The target was a UPF0033 domain-containing protein from Alphaproteobacteria.

Target sequence, possibly a single domain: MQKKIMNIINLSGEVCPMTFVKTRLAIEKINYGERIKVIFDSSEAEVNVPRSLKELNHKIIEINKLDQNNFYIIIEK

Starting nanobody, numbered sequentially along the chain: QVQLVESGGGLVQAGGTLKLSCAASGSTDGIFNMAWYRQAPGKQRELVASINNNVPNRYADSVKGRFTISKDNAENTLYLRMNSLKPEDTAVYYCKALYDYYDRVELYWGQGTQVTVSS

Computed backbone of the complex, before any changes:
Amino acid sequence: MQKKIMNIINLSGEVCPMTFVKTRLAIEKINYGERIKVIFDSSEAEVNVPRSLKELNHKIIEINKLDQNNFYIIIEK
Amino acid sequence: QVQLVESGGGLVQAGGTLKLSCAASGSTDGIFNMAWYRQAPGKQRELVASINNNVPNRYADSVKGRFTISKDNAENTLYLRMNSLKPEDTAVYYCKALYDYYDRVELYWGQGTQVTVSS
Repeated sequence: MQKKIMNIINLSGEVCPMTFVKTRLAIEKINYGERIKVIFDSSEAEVNVPRSLKELNHKIIEINKLDQNNFYIIIEK
Repeated sequence: QVQLVESGGGLVQAGGTLKLSCAASGSTDGIFNMAWYRQAPGKQRELVASINNNVPNRYADSVKGRFTISKDNAENTLYLRMNSLKPEDTAVYYCKALYDYYDRVELYWGQGTQVTVSS
């Protein structure tokens, strides 16, 4: 059995602004220095979520595009 | 590597029922989410339903109460039972899997199966 060290939050099916709202909520639930991986299926979120995270000084580790509309962001508190 | 093969599509009268299948093969142990999406001509591909392991976690509002997502772990097969079908359900239906490799997520799509609902 493989244990997952990093939390995965799947927000597929969510639309703005709930994509960002739920991302912020997930960050609030983790400890300082911990990471989460957040998955999205909206191209609108690909522009809006990283911008909003940067405006609030959240630390983005990676943004990885999976296909045209699917991507994930790794965020550290 | 994960391979996804959909089946069960076809032509059906409005009010009818279909059951779609998506057989997953290959290295399937890391799959943590599977979903059905659909794409009608000229439209964006949209989420229909998703399942985390064996627990349904989301249905599109347009199909809620009519469609049921389920998974058979022994066969690694995802299902979509579609009741009370409407012409607006006409689309190519795609199976999607999300796989956790620890350091990255991978996404896999099936080839799609056509569902056509006549009035």

All structures and outcomes described here were computational predictions rather than measurements.

## Mutant 1

The change L98->F enlarged a CDR3 residue that rested against target I39. With it installed, the binder was predicted to be far inferior to the starting design. No reliable complex emerged, suggesting that the ring was too bulky for this site.

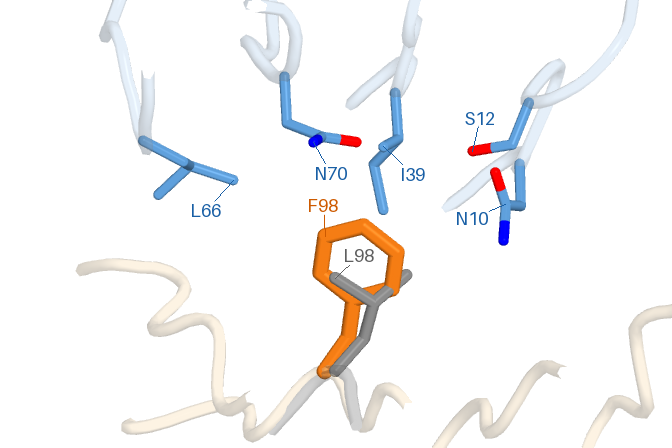
L98->F near target I39, L66 and N70, with the old side chain in gray, the new one in orange and target residues in blue. Each close-up shows one of several predicted models, with close polar atoms joined by dashes; a bond that most other predictions lack is treated as absent in the text.

## Mutant 2

N33->Q lengthened a CDR1 residue that only grazed target N10. Predicted affinity was essentially unaltered, and the change was not kept. The pose shifted, and Q33 formed a hydrogen bond to target S12. Binder N52 and Y37 gained bonds to target N10 and N69, while links to target D41, G13 and E14 were lost, so gains and losses may have cancelled.

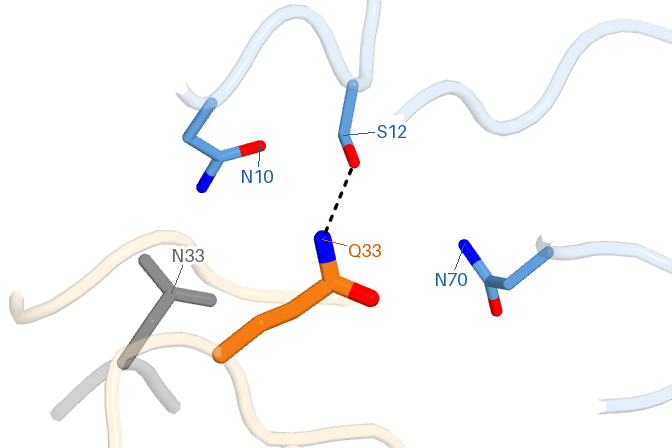
N33->Q with target N10, S12 and N70.

## Mutant 3

L107->E placed a charge in CDR3 where leucine had lain against target L66 and N70. Carrying it, the binder was expected to bind far worse than the current lead. Its placement became uncertain, plausibly because a carboxylate is costly to bury against a leucine.

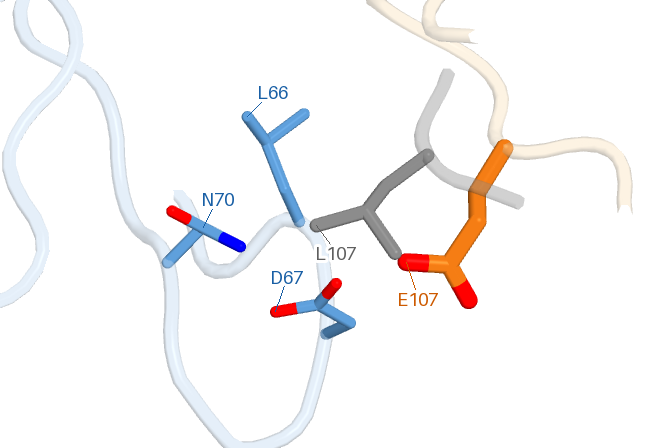
L107->E with target L66, D67 and N70.

## Mutant 4

F32->Y added a hydroxyl to the CDR1 ring that contacted target I8 and I39. In terms of predicted binding, this made the binder far inferior to the current lead. No dependable pose was found, and the nonpolar patch may have offered the hydroxyl neither room nor a partner.

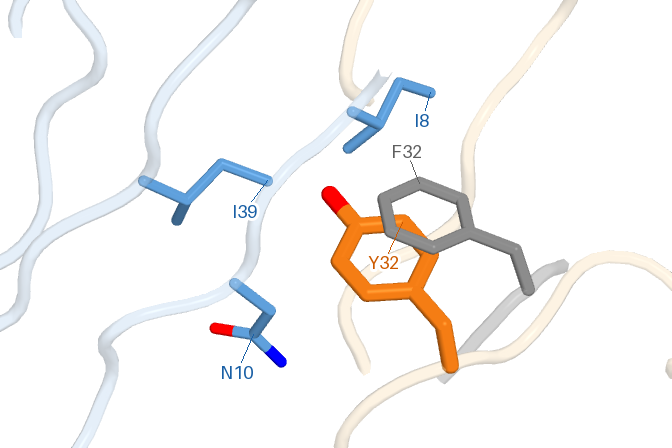
F32->Y with target I8, N10 and I39.

## Mutant 5

This mutant combined R58->N + K96->N + Y102->D + V105->N. In CDR2, R58 had engaged target G13 and formed a salt bridge with E14. In CDR3, K96 had bonded to target N70, the Y102 backbone to target K37, and V105 had contacted target K37, I39 and Y72. When these changes entered the current lead, modelled binding declined sharply. The complex could not be placed with confidence, and no single change could be blamed.

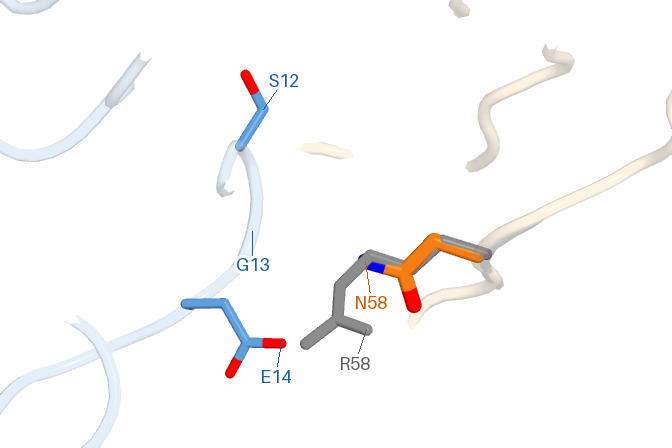
R58->N, overlaid on the earlier pose, with target S12, G13 and E14.

## Mutant 6

L107->F offered target L66 and N70 an aromatic ring in place of leucine. With this change, the binder was predicted to be much poorer, and it lacked a well-defined pose. Together with the glutamate result, this suggested that the site required a particular shape as well as nonpolar character.

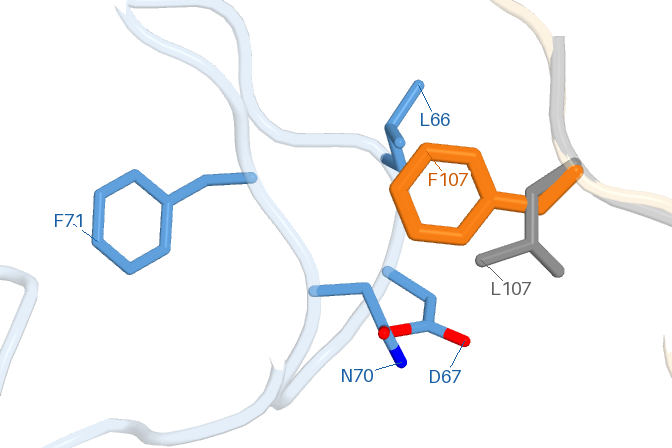
L107->F, overlaid on the earlier pose, with target L66, D67, N70 and F71.

## Mutant 7

K96->R preserved the charge of the residue hydrogen-bonded to target N70. It weakened predicted affinity. Arginine bonded to target S12 instead, implying that the reach of lysine mattered beyond its charge.

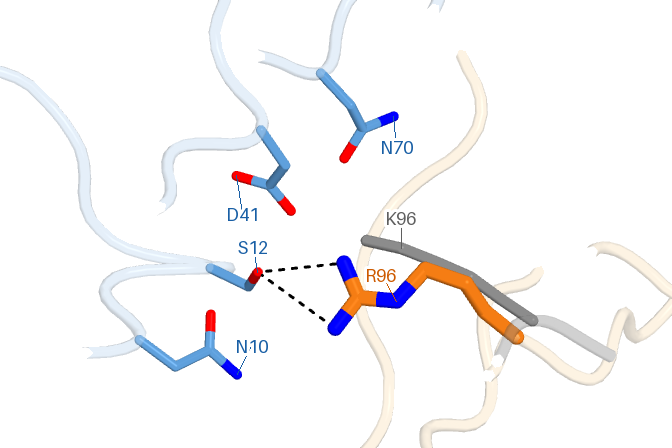
K96->R with target N10, S12, D41 and N70.

## Mutant 8

V105->I added one carbon to a side chain contacting target K37, I39 and Y72, at a position whose backbone also bonded to Y72. Carrying this change, the binder was predicted to bind far better, and it became the current lead. Isoleucine kept every contact and also reached target I8, while binder framework residue Y37 settled against target D41. The extra carbon probably filled space over the hydrophobic face of the target's strands.

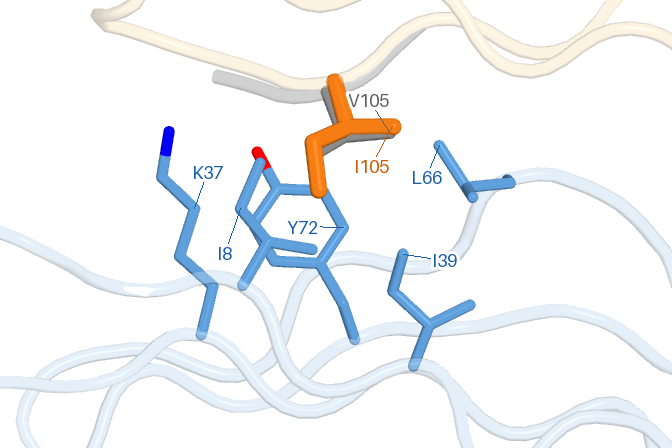
V105->I with target I8, K37, I39, L66 and Y72.

## Mutant 9

K96->N + L98->Y + D100->E + L107->N altered four CDR3 residues. K96 had bonded to target N70, L98 had touched target I39, D100 had met target I8 and formed a salt bridge with K37, and L107 had covered target L66 and N70. In predicted binding, the mutant was far inferior to the current lead.

E100 preserved the earlier contacts, and Y98 added contacts with target L66 and N70. However, N96 had no stable partner, and N107 retained only target L66. These losses may have outweighed the gains, although their effects could not be separated.

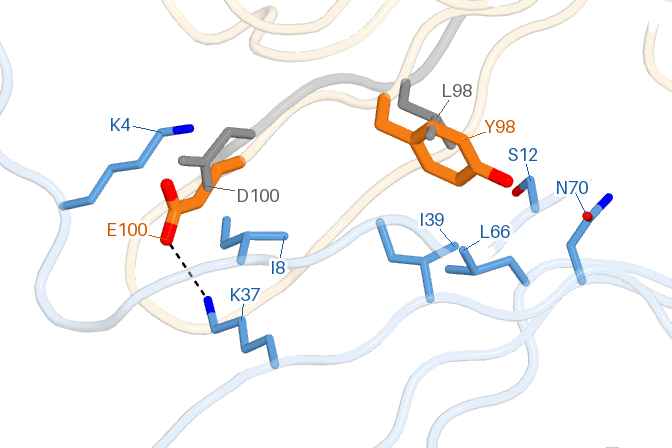
L98->Y + D100->E with target I8, K37, I39, L66 and N70.

## Mutant 10

I105->T put a smaller, polar residue where isoleucine spanned target I8, K37, I39 and Y72. When it was introduced, computed binding declined. Threonine held on to target Y72 and hydrogen-bonded to K37, but lost both target isoleucines. The new bond apparently did not repay the lost hydrophobic contact.

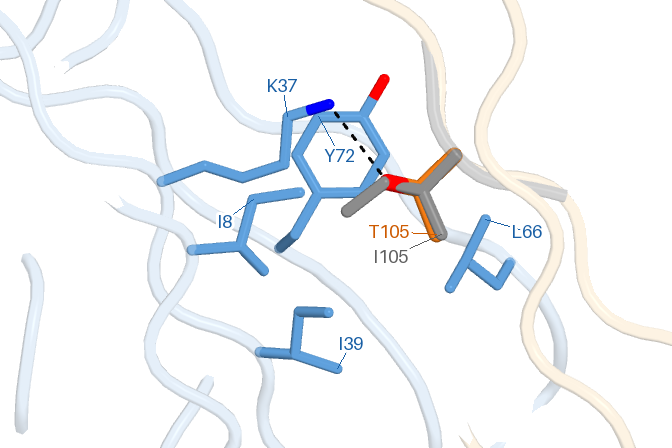
I105->T with target I8, K37, I39 and Y72.

## Mutant 11

R58->K replaced an arginine that bonded to the backbone of target G13 and paired with E14, but also lay near the positive target K22. With lysine installed, the binder was predicted to be equivalent, and the current lead was retained. The salt bridge survived, while both the backbone bond and the close approach to target K22 disappeared. Either cation seemed adequate here.

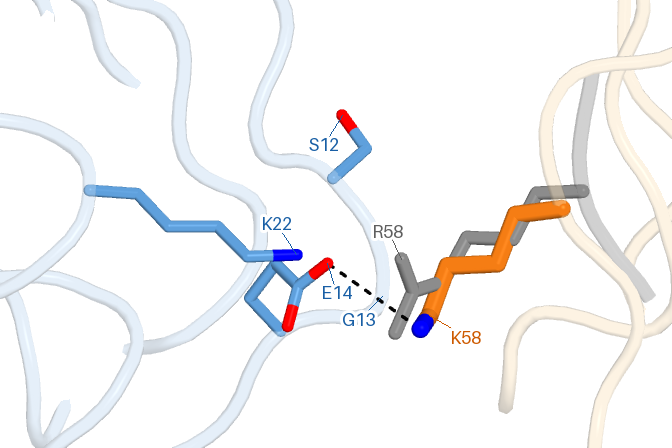
R58->K with target G13, E14 and K22.

## Mutant 12

D100->S shortened the residue that lay against target I8 and paired with target K37. This change lowered predicted affinity. Serine scarcely reached target I8 and made no salt bridge, and a new bond from the binder D103 backbone to target K37 apparently did not compensate. Either loss could have been responsible.

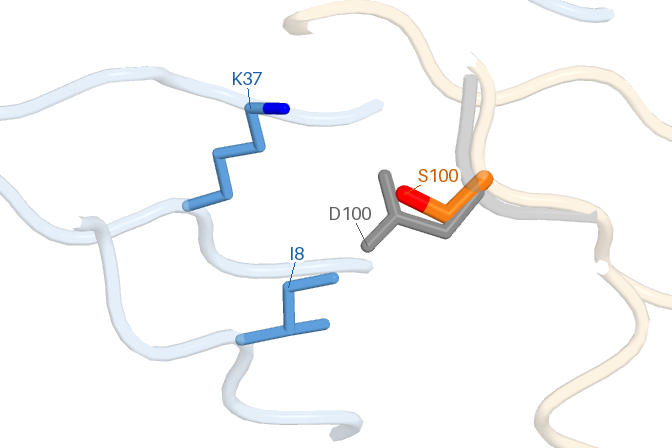
D100->S with target I8 and K37.

## Mutant 13

F32->Y + R104->Y + I105->F + L107->V replaced the three residues covering target I8, I39, L66 and Y72, along with R104, which only brushed target K37 and Y72. Carrying these changes, the binder was expected to bind far worse than the current lead, and no convincing complex was obtained. F32->Y had been damaging alone, so little could be inferred about the others.

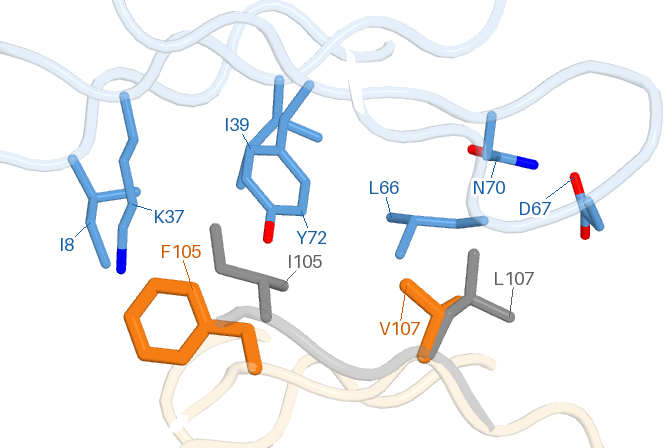
I105->F + L107->V, overlaid on the earlier pose, with target I8, I39, L66, N70 and Y72.

## Mutant 14

V55->E introduced a charge at a CDR2 position with no lasting target contact. In predicted binding, the mutant was superior, and it became the current lead. E55 made no steady contact either, so direct interactions did not explain the gain. Binder N52 bonded to target N10, and binder R58 bonded to the target S12 backbone and no longer lay close to K22, hinting at an indirect adjustment of CDR2.

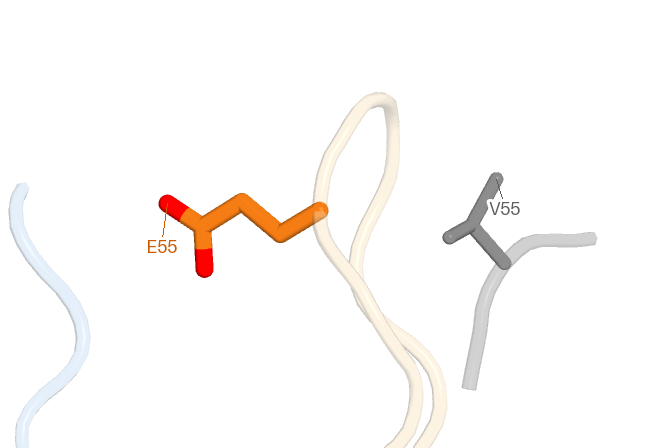
V55->E, with the old binder overlaid on the new pose and no target residue near enough to draw.

## Mutant 15

D29->K + L98->W + R104->V + L107->T altered one CDR1 residue with no regular partner and three in CDR3. L98 had touched target I39, R104 had skimmed target K37 and Y72, and L107 had met target L66 and N70. When the changes were introduced, predicted binding fell steeply and the pose became unreliable. Given the earlier single changes, replacing the two leucines was a plausible but unproven cause.

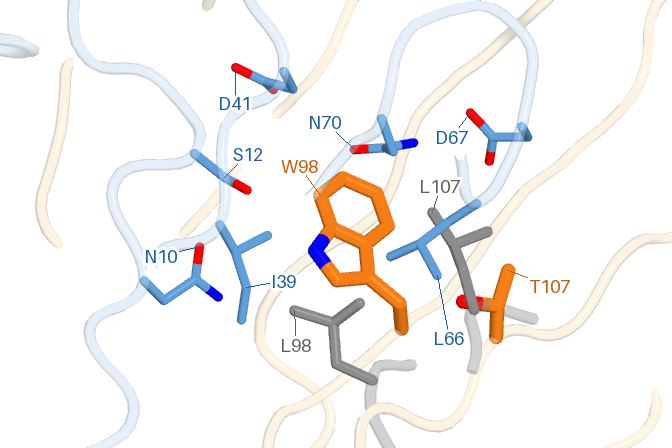
L98->W + L107->T with target I39, D41, L66 and N70.

## Mutant 16

F32->T exchanged the ring over target I8 and I39 for a small polar side chain. With it installed, the binder was predicted to be far inferior, with no trustworthy pose. Since tyrosine had also fared badly, the site appeared to need a large, wholly nonpolar group.

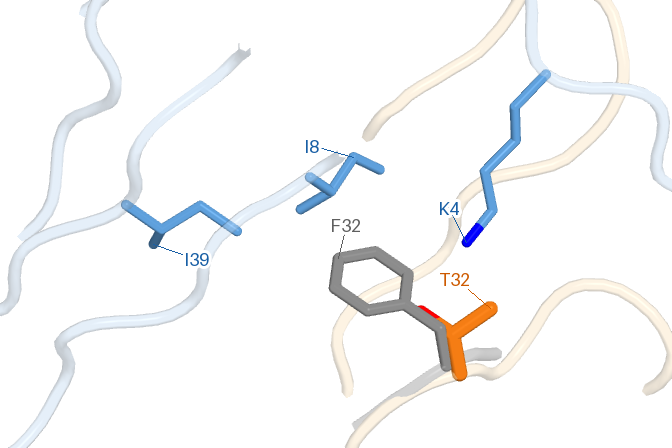
F32->T, overlaid on the earlier pose, with target K4, I8 and I39.

## Mutant 17

T28->I made a CDR1 position with no persistent target contact more hydrophobic. It left predicted affinity about the same and was not kept. Isoleucine also found no partner, so its nonpolar surface presumably went unused.

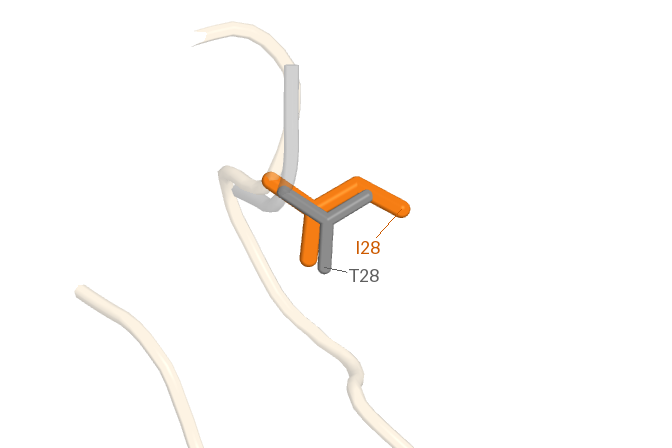
T28->I, with no target residue near enough to draw.

## Mutant 18

This mutant combined N53->S + N54->G + R58->K + D100->L. Neither CDR2 asparagine had engaged the target consistently. R58 had bonded to the target S12 and G13 backbone and paired with E14, while D100 had contacted target I8 and K37. Carrying these changes, the binder was predicted to bind better, and it became the current lead.

S53 bonded to the target K3 backbone, G54 lightly touched target Q2 to K4, and K58 kept the links to target S12 and E14. L100 lay against target I8 without the salt bridge. Elsewhere, binder D103 bonded to target K37 through its backbone, and binder R104 paired with target E62. No change could be credited alone, but the salt bridge from position 100 was dispensable in this setting.

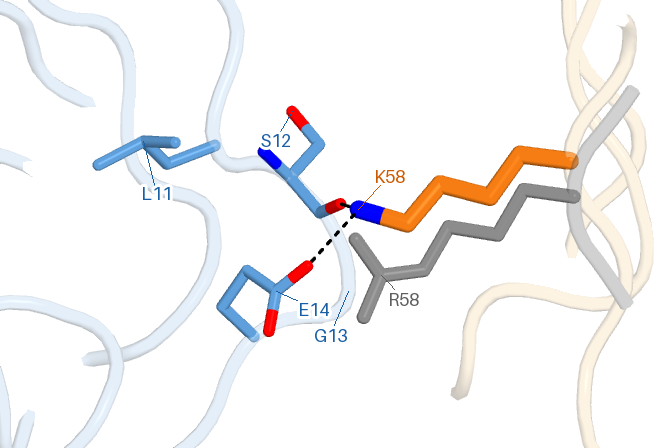
R58->K with target L11, S12, G13 and E14.

## The final design and the target's preferences

The best design carried N53->S + N54->G + V55->E + R58->K + D100->L + V105->I. It had a confidently modelled interface and was predicted to bind far better than the starting nanobody.

Final sequence: QVQLVESGGGLVQAGGTLKLSCAASGSTDGIFNMAWYRQAPGKQRELVASINSGEPNKYADSVKGRFTISKDNAENTLYLRMNSLKPEDTAVYYCKALYLYYDRIELYWGQGTQVTVSS

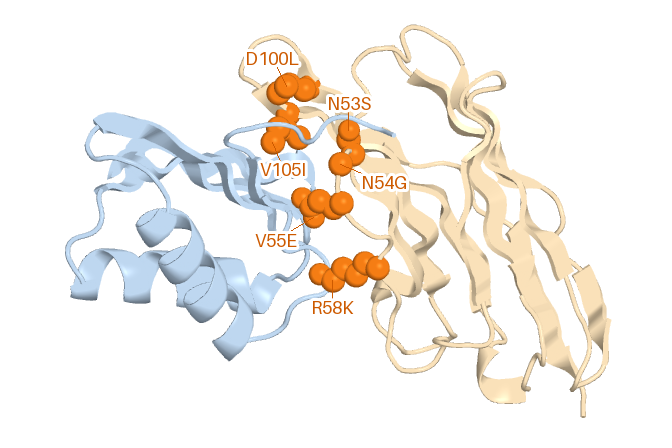
The final complex, with the target in pale blue, the binder in pale orange and side chains differing from the start as orange spheres.

The predictions favored closely fitted nonpolar side chains over target I8, I39, L66 and Y72: binder F32, L98, I105 and L107. At position 105, isoleucine surpassed both valine and threonine. Binder position 100 appeared to need enough side chain to reach target I8, with a negative charge optional.

Around this core, they favored binder K96 bonding to target N70, and either lysine or arginine at 58 facing target E14. Binder E55 was preferred to valine, apparently indirectly. Framework Y37 and W109 bonded to target D41 and D67, and CDR2 N52 and S53 to target N10 and K3, although their individual contributions were not tested.

The predictions disfavored polar groups at binder positions 32 and 105, a negative charge at 107, phenylalanine at 98 or 107, arginine at 96 and serine at 100. Above all, they favored keeping the hydrophobic core intact and filling it in small steps.